Replacements in an antibody designed against a family 13 glycoside hydrolase

The target was a bacterial glycoside hydrolase of family 13, or possibly one domain of it: MDKLQLNGNGKGRYSAKSMAKPINFLCIAPEAQEVCVIGDFNEWNGNSHAMNRQFDGSWSTQIDLPHGHHRYQFLIDGKPSLDPSANGVVRNEQNQRVSLIAVS

The starting antibody Fv, numbered sequentially along each chain, was: VH: EVQLVQSGAEVKKPGASVKVSCKASGYNFFMFIMHWVRQAPGQGLEWIGGIDLVKGETFYRRKFQGRVTMTADTSTSTVYMELSSLRSEDTAVYYCARSETYNWDFDYWGQGTLVTVSS VL: DVQVTQSPSSLSASVGDRVTITCRSSESVRSEYDFNSLSWYLHKPGKAPQLLIYEASFRASGVPDRFSGSGSGTDFTLTISSLQPEDFATYYCQQGRKRTATFGQGTKVEIK

This is the structural model for those sequences.
Amino acid sequence: MDKLQLNGNGKGRYSAKSMAKPINFLCIAPEAQEVCVIGDFNEWNGNSHAMNRQFDGSWSTQIDLPHGHHRYQFLIDGKPSLDPSANGVVRNEQNQRVSLIAVS
Amino acid sequence: EVQLVQSGAEVKKPGASVKVSCKASGYNFFMFIMHWVRQAPGQGLEWIGGIDLVKGETFYRRKFQGRVTMTADTSTSTVYMELSSLRSEDTAVYYCARSETYNWDFDYWGQGTLVTVSS
Amino acid sequence: DVQVTQSPSSLSASVGDRVTITCRSSESVRSEYDFNSLSWYLHKPGKAPQLLIYEASFRASGVPDRFSGSGSGTDFTLTISSLQPEDFATYYCQQGRKRTATFGQGTKVEIK
């Protein structure tokens, strides 16, 4: 684990978030009204990470994710969907398929 | 509700081409692969190929390479399969079928399009 | 080129019988995601095929629990625990590994 230097706030920042990398998510859903990404990193909360609609009908957002594996799905108008471009797919505790991303 | 609705039956002469359409609705068209599968009279199911609507790539069974072209019109959520240089052996019911990218199980199918090739 | 062979080619059975159909692949159907890429379909004349089982053992939505699948690697089985009149059909297994799809030749199940 890399040790971070103290910053100007007077306290050290050793949180996993301070070592996180920006990860881009892309979902092509031109007919969707709302797209969110849910996963381990937001407690699977559909209200935490809304994606931004682009002119070409895609949706994107950037999330700072720490090193490790993260399970996720898209919510497209409230309906869960796998990321078809994900590097992996695994089953969760309810035996449902979810997308997997590895952050190095 | 996922629906795949295909164009109507076709009668063609040997040497001609046929273009069959498959209109998708009820799901995100850009997250799946659309495949084509046929069944000739008295025969089993035969996979022809597919178009990956995520990456825009096509896959053709080697037997059909050079005679088949699959395209999509994203504005209408419609996939097309064109088969050229038709022979009597190409008489079959042609189905479109959907799969996810990571596992090619065909969960929804079109109603089928009969293509008859006769003199 | 993965070959898929079903056995038997046809069978006759009575309502209430247990029916078993086997599927053998010339290569393992285990995908890079560690799933068996093996599915089973029911097909009746004049209708589209219907997915019954995916990933060798998982029942598709709306499929009665009398249908079950088992096996891994190269050898797979579809079982119908108590055959019903609506189950007479041709059954196909299909592998979907390595950006190809291969169907078995089919098994016709006839009701006595």

All structures and effects came from comparing predicted complexes, and none was measured.

The first variant's modeled complex suggested that heavy-chain F30S with light-chain F58T greatly loosened binding versus the starting design. F30 had rested against target I28 and P30, and F58 against target R91. Small polar side chains probably could not cover those surfaces, although no reliable pose emerged to confirm it.

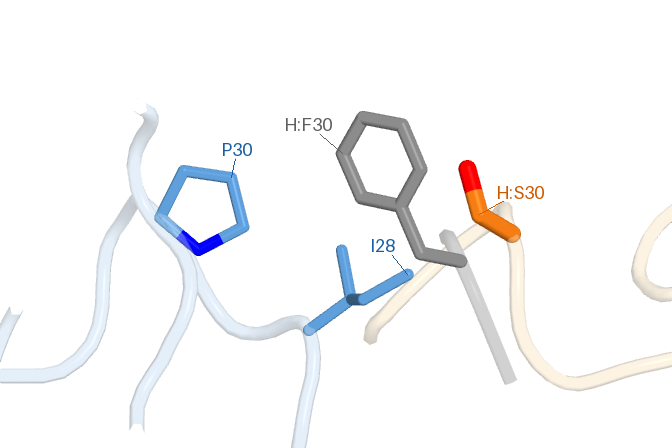
Heavy-chain F30S beside target I28 and P30, with the old side chain gray, the new orange and target residues blue. In every panel, a dashed line is a polar contact in that particular model; the discussion ignores those that don't recur across predictions.

In a phrase, the prediction for light-chain Y33D with Y54W was much worse. Y33 had covered target G88 and V89, while framework Y54 only grazed target R91. The variant could not be placed confidently. A charge beside nonpolar surface or the bulkier framework ring could have been responsible.

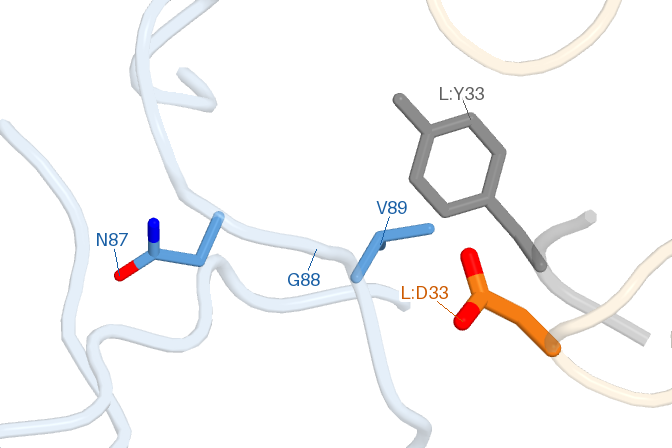
Light-chain Y33D near target N87, G88 and V89.

Relative to the starting design, heavy-chain K55R with light-chain F58Y made the predicted interaction stronger. K55 had lacked a steady contact, whereas arginine hydrogen-bonded to the backbone of target P84. Tyrosine, which adds a hydroxyl, stayed against target R91 and gained a hydrogen bond to target N95. Either bond may have helped, and both replacements were carried forward.

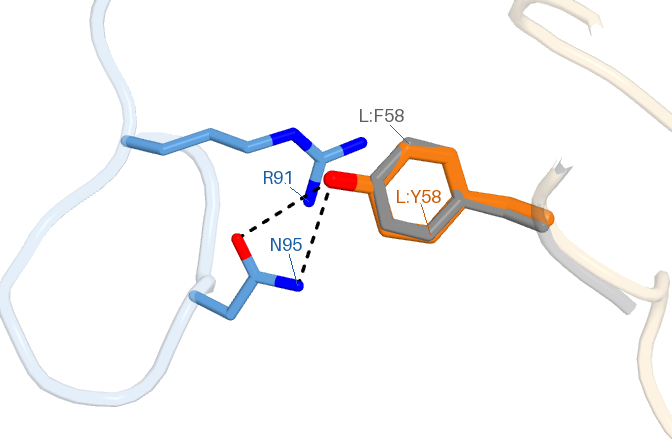
Light-chain F58Y beside target R91 and N95.

Modeling suggested that heavy-chain N28V with T101G sharply loosened binding versus the best design so far. N28 and T101 had hydrogen-bonded to the target backbone at I28 and P84, respectively. Neither valine nor glycine offers a polar side chain for that job, a plausible cause, though the new pose was uncertain.

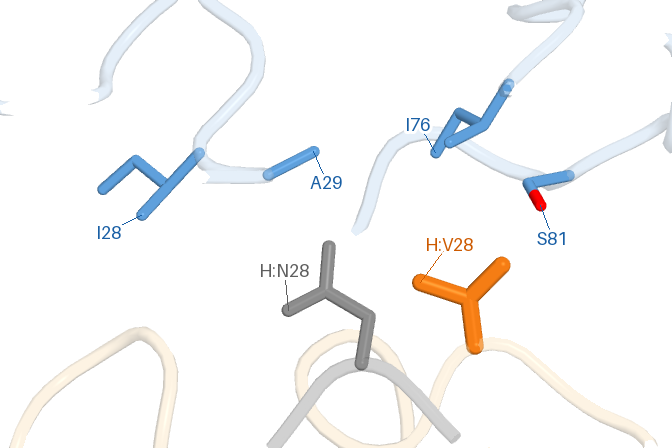
Heavy-chain N28V near target I28, A29 and I76.

In a word, the prediction for heavy-chain V54I with light-chain Y33F was worse. Isoleucine kept target P84 and reached target I28, but the ring at 33, now without its hydroxyl, lost target V89 and retained only G88. That loss may have outweighed the added nonpolar contact.

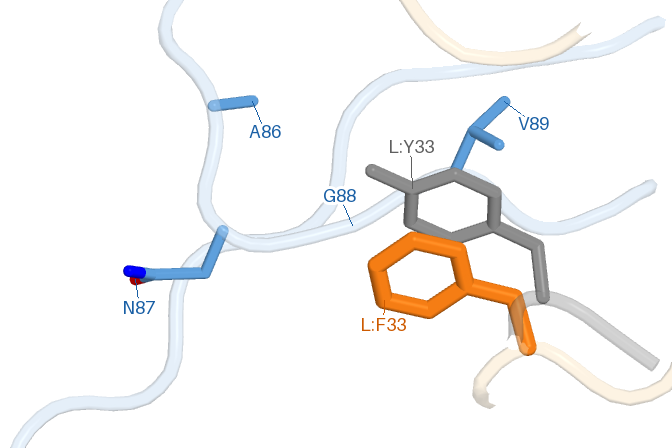
Light-chain Y33F beside target G88 and V89.

Against the best design so far, heavy-chain M31I with light-chain E55Y made the computed interaction far weaker, leaving no dependable pose. Flexible M31 had fitted against target F74, I76 and P84, where branched isoleucine might fit less easily. E55 had formed salt bridges with target R91 and R97, which uncharged tyrosine cannot make.

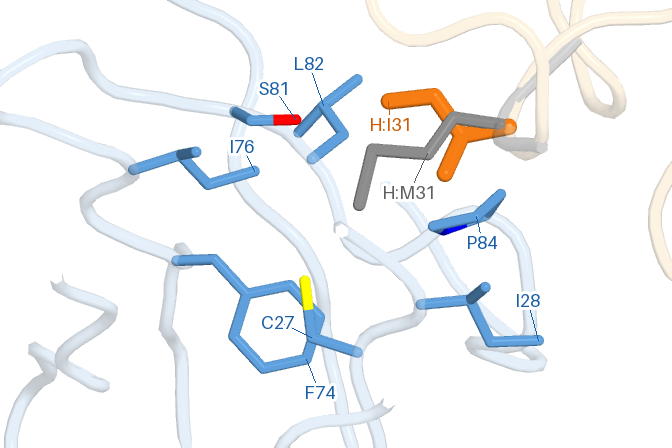
Heavy-chain M31I, laid onto the earlier pose, near target F74, I76 and P84.

The model indicated that heavy-chain R55K with Y102V loosened binding greatly. These replacements removed the arginine bonded to the backbone of target P84 and the ring lying against target L82 and V89. With no trustworthy pose and both changes made together, their shares of the loss were unknown.

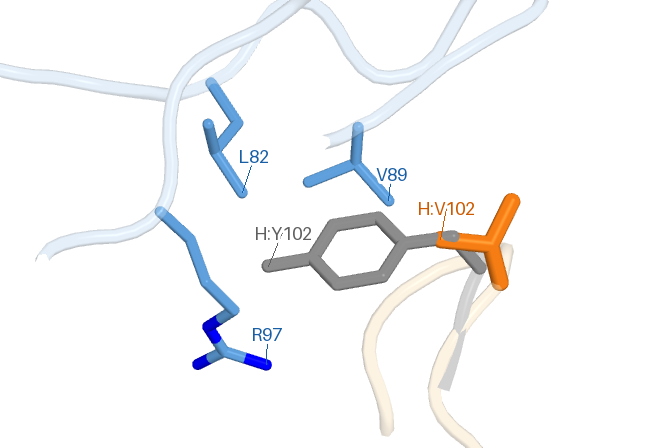
Heavy-chain Y102V, laid onto the earlier pose, near target L82 and V89.

For heavy-chain F30S with R55K, the predicted verdict was much worse. This variant gave up the same arginine along with the ring covering target I28 and P30, and its placement was uncertain. Both variants containing F30S had fared badly, hinting that this patch needed a sizable nonpolar partner.

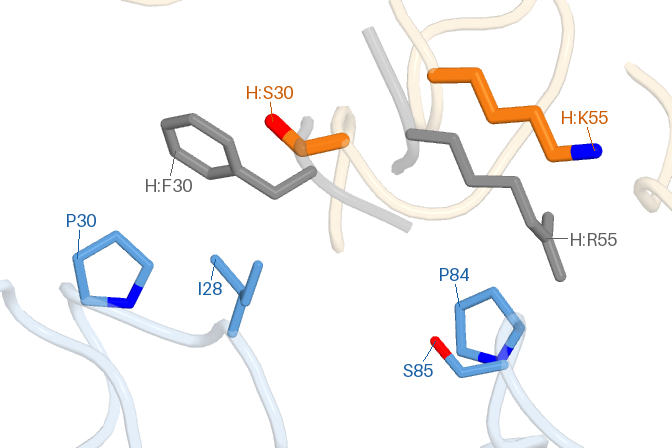
Heavy-chain F30S and R55K with target I28, P30, P84 and S85.

Compared with the best design so far, heavy-chain F30W with light-chain E55Y made the predicted interaction far weaker. No convincing pose emerged. Tryptophan may have been too large beside target I28 and P30, but the repeated setback with E55Y also pointed to the salt bridges with target R91 and R97.

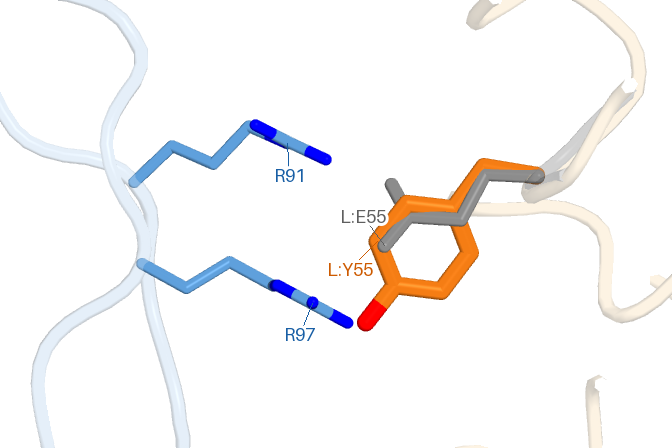
Light-chain E55Y, laid onto the earlier pose, beside target R91 and R97.

The modeled complex suggested that heavy-chain D52I with D105E tightened binding greatly. Neither aspartate had touched the target steadily, nor did the new isoleucine. Glutamate, one carbon longer, reached target R97 to form a salt bridge. Heavy-chain N103 also met that arginine, and light-chain F35 met target V89 and V90. Meanwhile, heavy-chain M31 lost target I76, and heavy-chain T101 lost its backbone bond to target P84. The bridge was an appealing explanation, though D52I might have helped indirectly. Both replacements were kept.

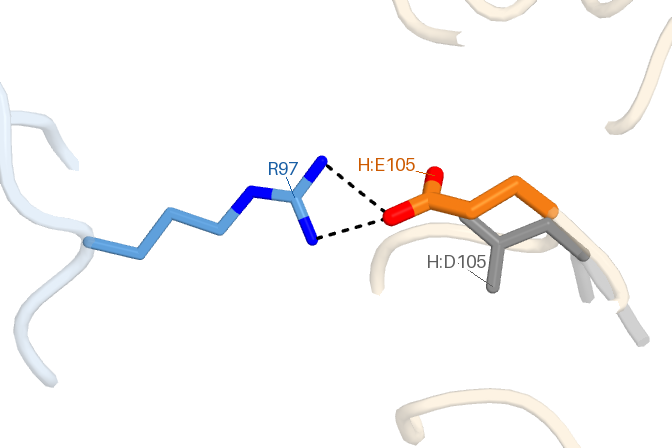
Heavy-chain D105E beside target R97.

Summed up in a word, heavy-chain T101N, Y102V and W104I together were predicted to be better. Position 101 moved from target P84 to V89. Y102 had lain against target P84, A86 and V89, with backbone hydrogen bonds to the first two, whereas valine only skimmed that stretch. Position 104 had no steady contact before or after.

Elsewhere on the heavy chain, M31 traded target P84 for C27 and I76, I52 gained target S85, F30 lost target P30, and V54 lost target P84. The local contacts did not explain the improvement; perhaps a less bulky loop let the antibody settle differently. All three replacements were carried forward, including Y102V, earlier part of a much poorer variant.

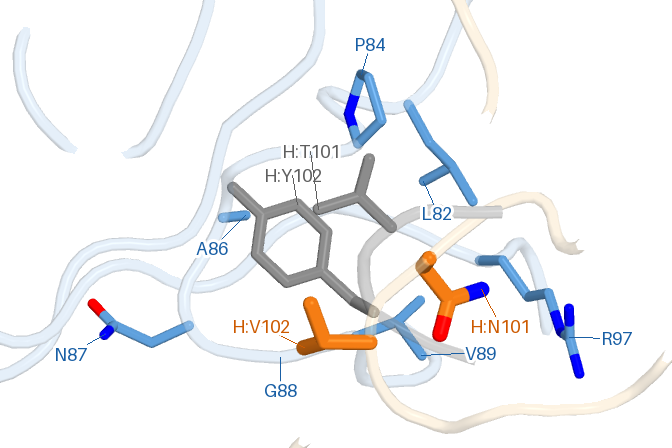
Heavy-chain Y102V and T101N near target P84, A86 and V89, with the old binder laid onto the new pose.

Relative to this updated design, heavy-chain F32H with V54D made the modeled interaction far weaker. Either ring at 32 only brushed target P84. V54 had rested on target L26 and I28. Aspartate kept I28 and hydrogen-bonded to target S85, but lost L26 and sat close to target D83. Neighboring contacts also rearranged, and repulsion between the two acids plausibly outweighed the new bond.

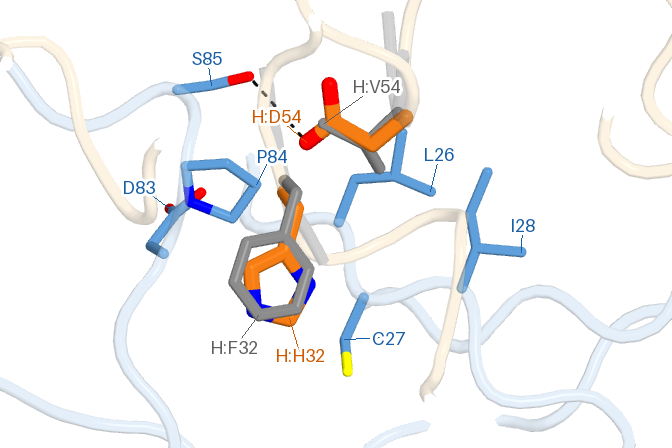
Heavy-chain V54D and F32H near target L26, I28, D83, P84 and S85.

Modeling suggested that heavy-chain N28I, F30L and M31L together loosened binding sharply. Position 28 exchanged its hydrogen bond to the backbone of target I28 for nonpolar contact with target I76. L30 still met target I28, while L31 kept target I76 but lost C27. The missing hydrogen bond was a reasonable suspect, since the variant with N28V had also fared badly.

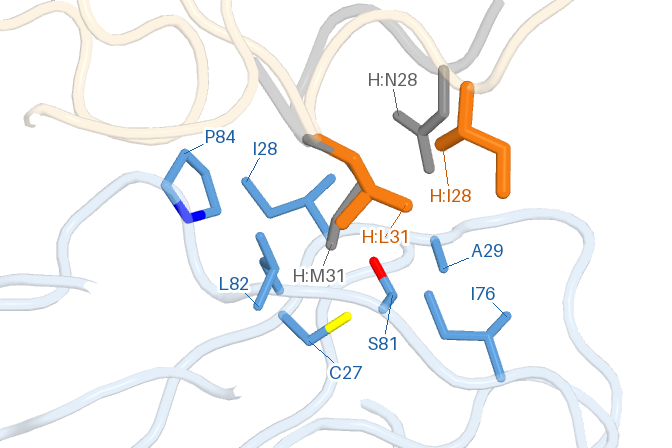
Heavy-chain M31L and N28I near target C27, I28 and I76.

In a word, the prediction for heavy-chain M31L with N103D was neutral. Leucine again held target I76 without C27. N103 had only grazed target G88 and V89, and aspartate settled against V89. The variant was not adopted, but it suggested that the preceding loss arose mainly at heavy-chain 28 or 30.

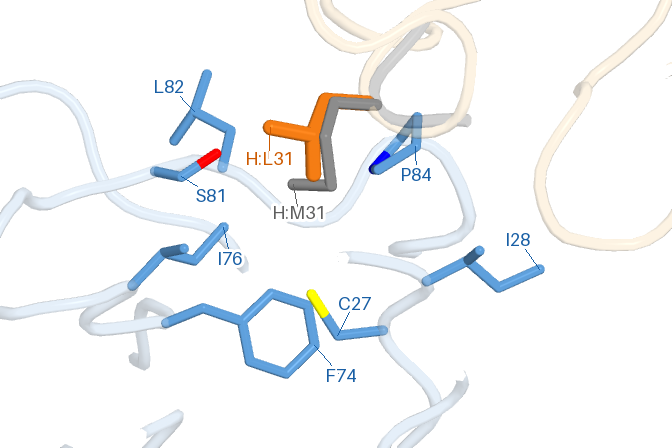
Heavy-chain M31L near target C27 and I76.

Against the best design so far, heavy-chain E100D with N101W made the predicted interaction far weaker. Position 100 left target L82 for a salt bridge with target R97, and position 101 left target V89 for P84. The pose shifted, separating heavy-chain V54 and R55 from target L26. Bulky tryptophan may have forced a move that the new bridge could not repay.

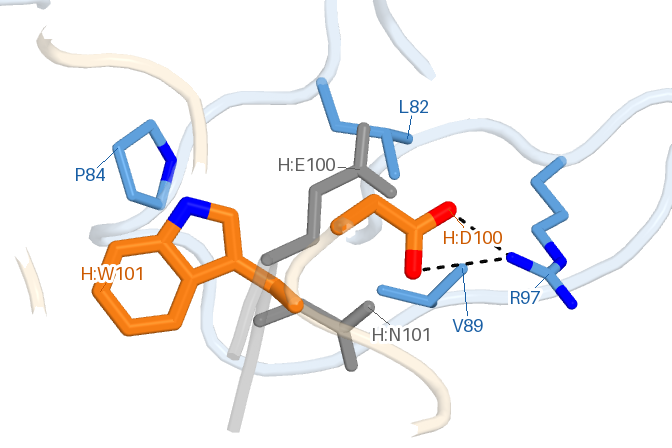
Heavy-chain N101W and E100D with target L82, P84, V89 and R97.

The modeled complex suggested that heavy-chain M31L with N101V left binding about unchanged. Leucine once more lost target C27, while valine kept target V89 and added L82. Position 101 thus seemed to accept a compact side chain, polar or not. Neither replacement was kept.

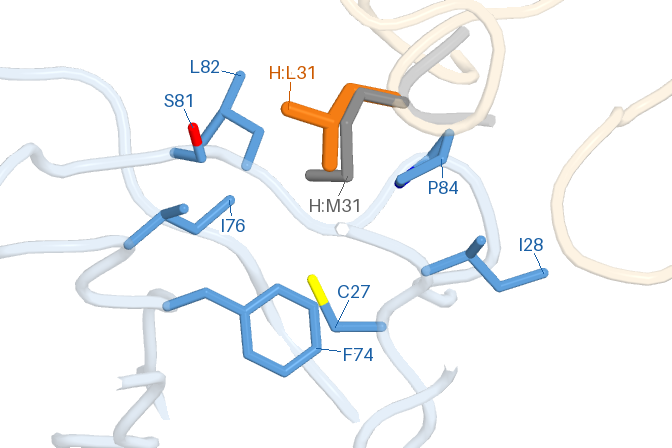
Heavy-chain M31L among target C27, I76 and L82.

For heavy-chain M31Q and R55K with light-chain V29I, the computed verdict was neutral. Glutamine kept target I76, lost C27 and hydrogen-bonded to the backbone of target L82. Lysine stayed against target S85 but lost arginine's contact with target L26 and its hydrogen bonds to S85 and the target's N24 backbone. Light-chain 29 had no steady contact either way. Gains and losses may have canceled, and the variant was set aside.

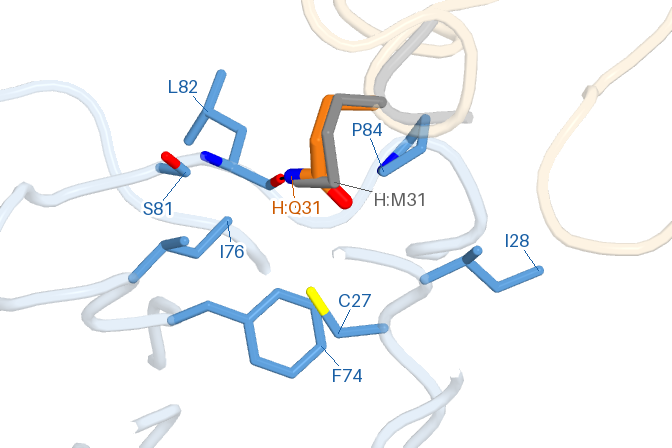
Heavy-chain M31Q near target C27, I76 and L82.

The best design overall, predicted to bind far better than the start, carried heavy-chain D52I, K55R, T101N, Y102V, W104I and D105E with light-chain F58Y: VH: EVQLVQSGAEVKKPGASVKVSCKASGYNFFMFIMHWVRQAPGQGLEWIGGIILVRGETFYRRKFQGRVTMTADTSTSTVYMELSSLRSEDTAVYYCARSENVNIEFDYWGQGTLVTVSS VL: DVQVTQSPSSLSASVGDRVTITCRSSESVRSEYDFNSLSWYLHKPGKAPQLLIYEASYRASGVPDRFSGSGSGTDFTLTISSLQPEDFATYYCQQGRKRTATFGQGTKVEIK

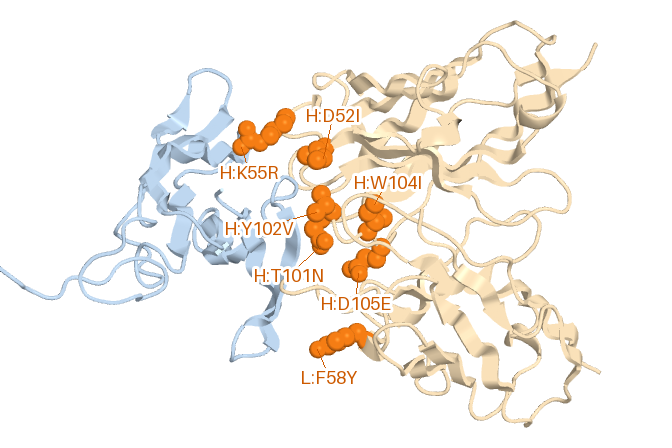
The final complex, with the target pale blue, the binder pale orange and replaced side chains as orange spheres.

The predictions favored acids facing the target's arginines: light-chain E55 toward R91 and R97, and heavy-chain E105 toward R97. They favored tyrosine at light-chain 58, beside target R91 and N95, and at light-chain 33, which ended against target H69 and L100. On the heavy chain, they favored nonpolar F30 and V54 around target I28, with N28 and R55 hydrogen-bonding to the target backbone. Heavy-chain 31 accepted methionine, leucine or glutamine against target I76, and compact residues suited heavy-chain 101 and 102 in the final loop.

They disfavored an acid near target D83, tryptophan at heavy-chain 101, serine at heavy-chain 30, nonpolar residues at heavy-chain 28 and tyrosine at light-chain 55. Because every variant combined replacements, each single-position preference remained an inference.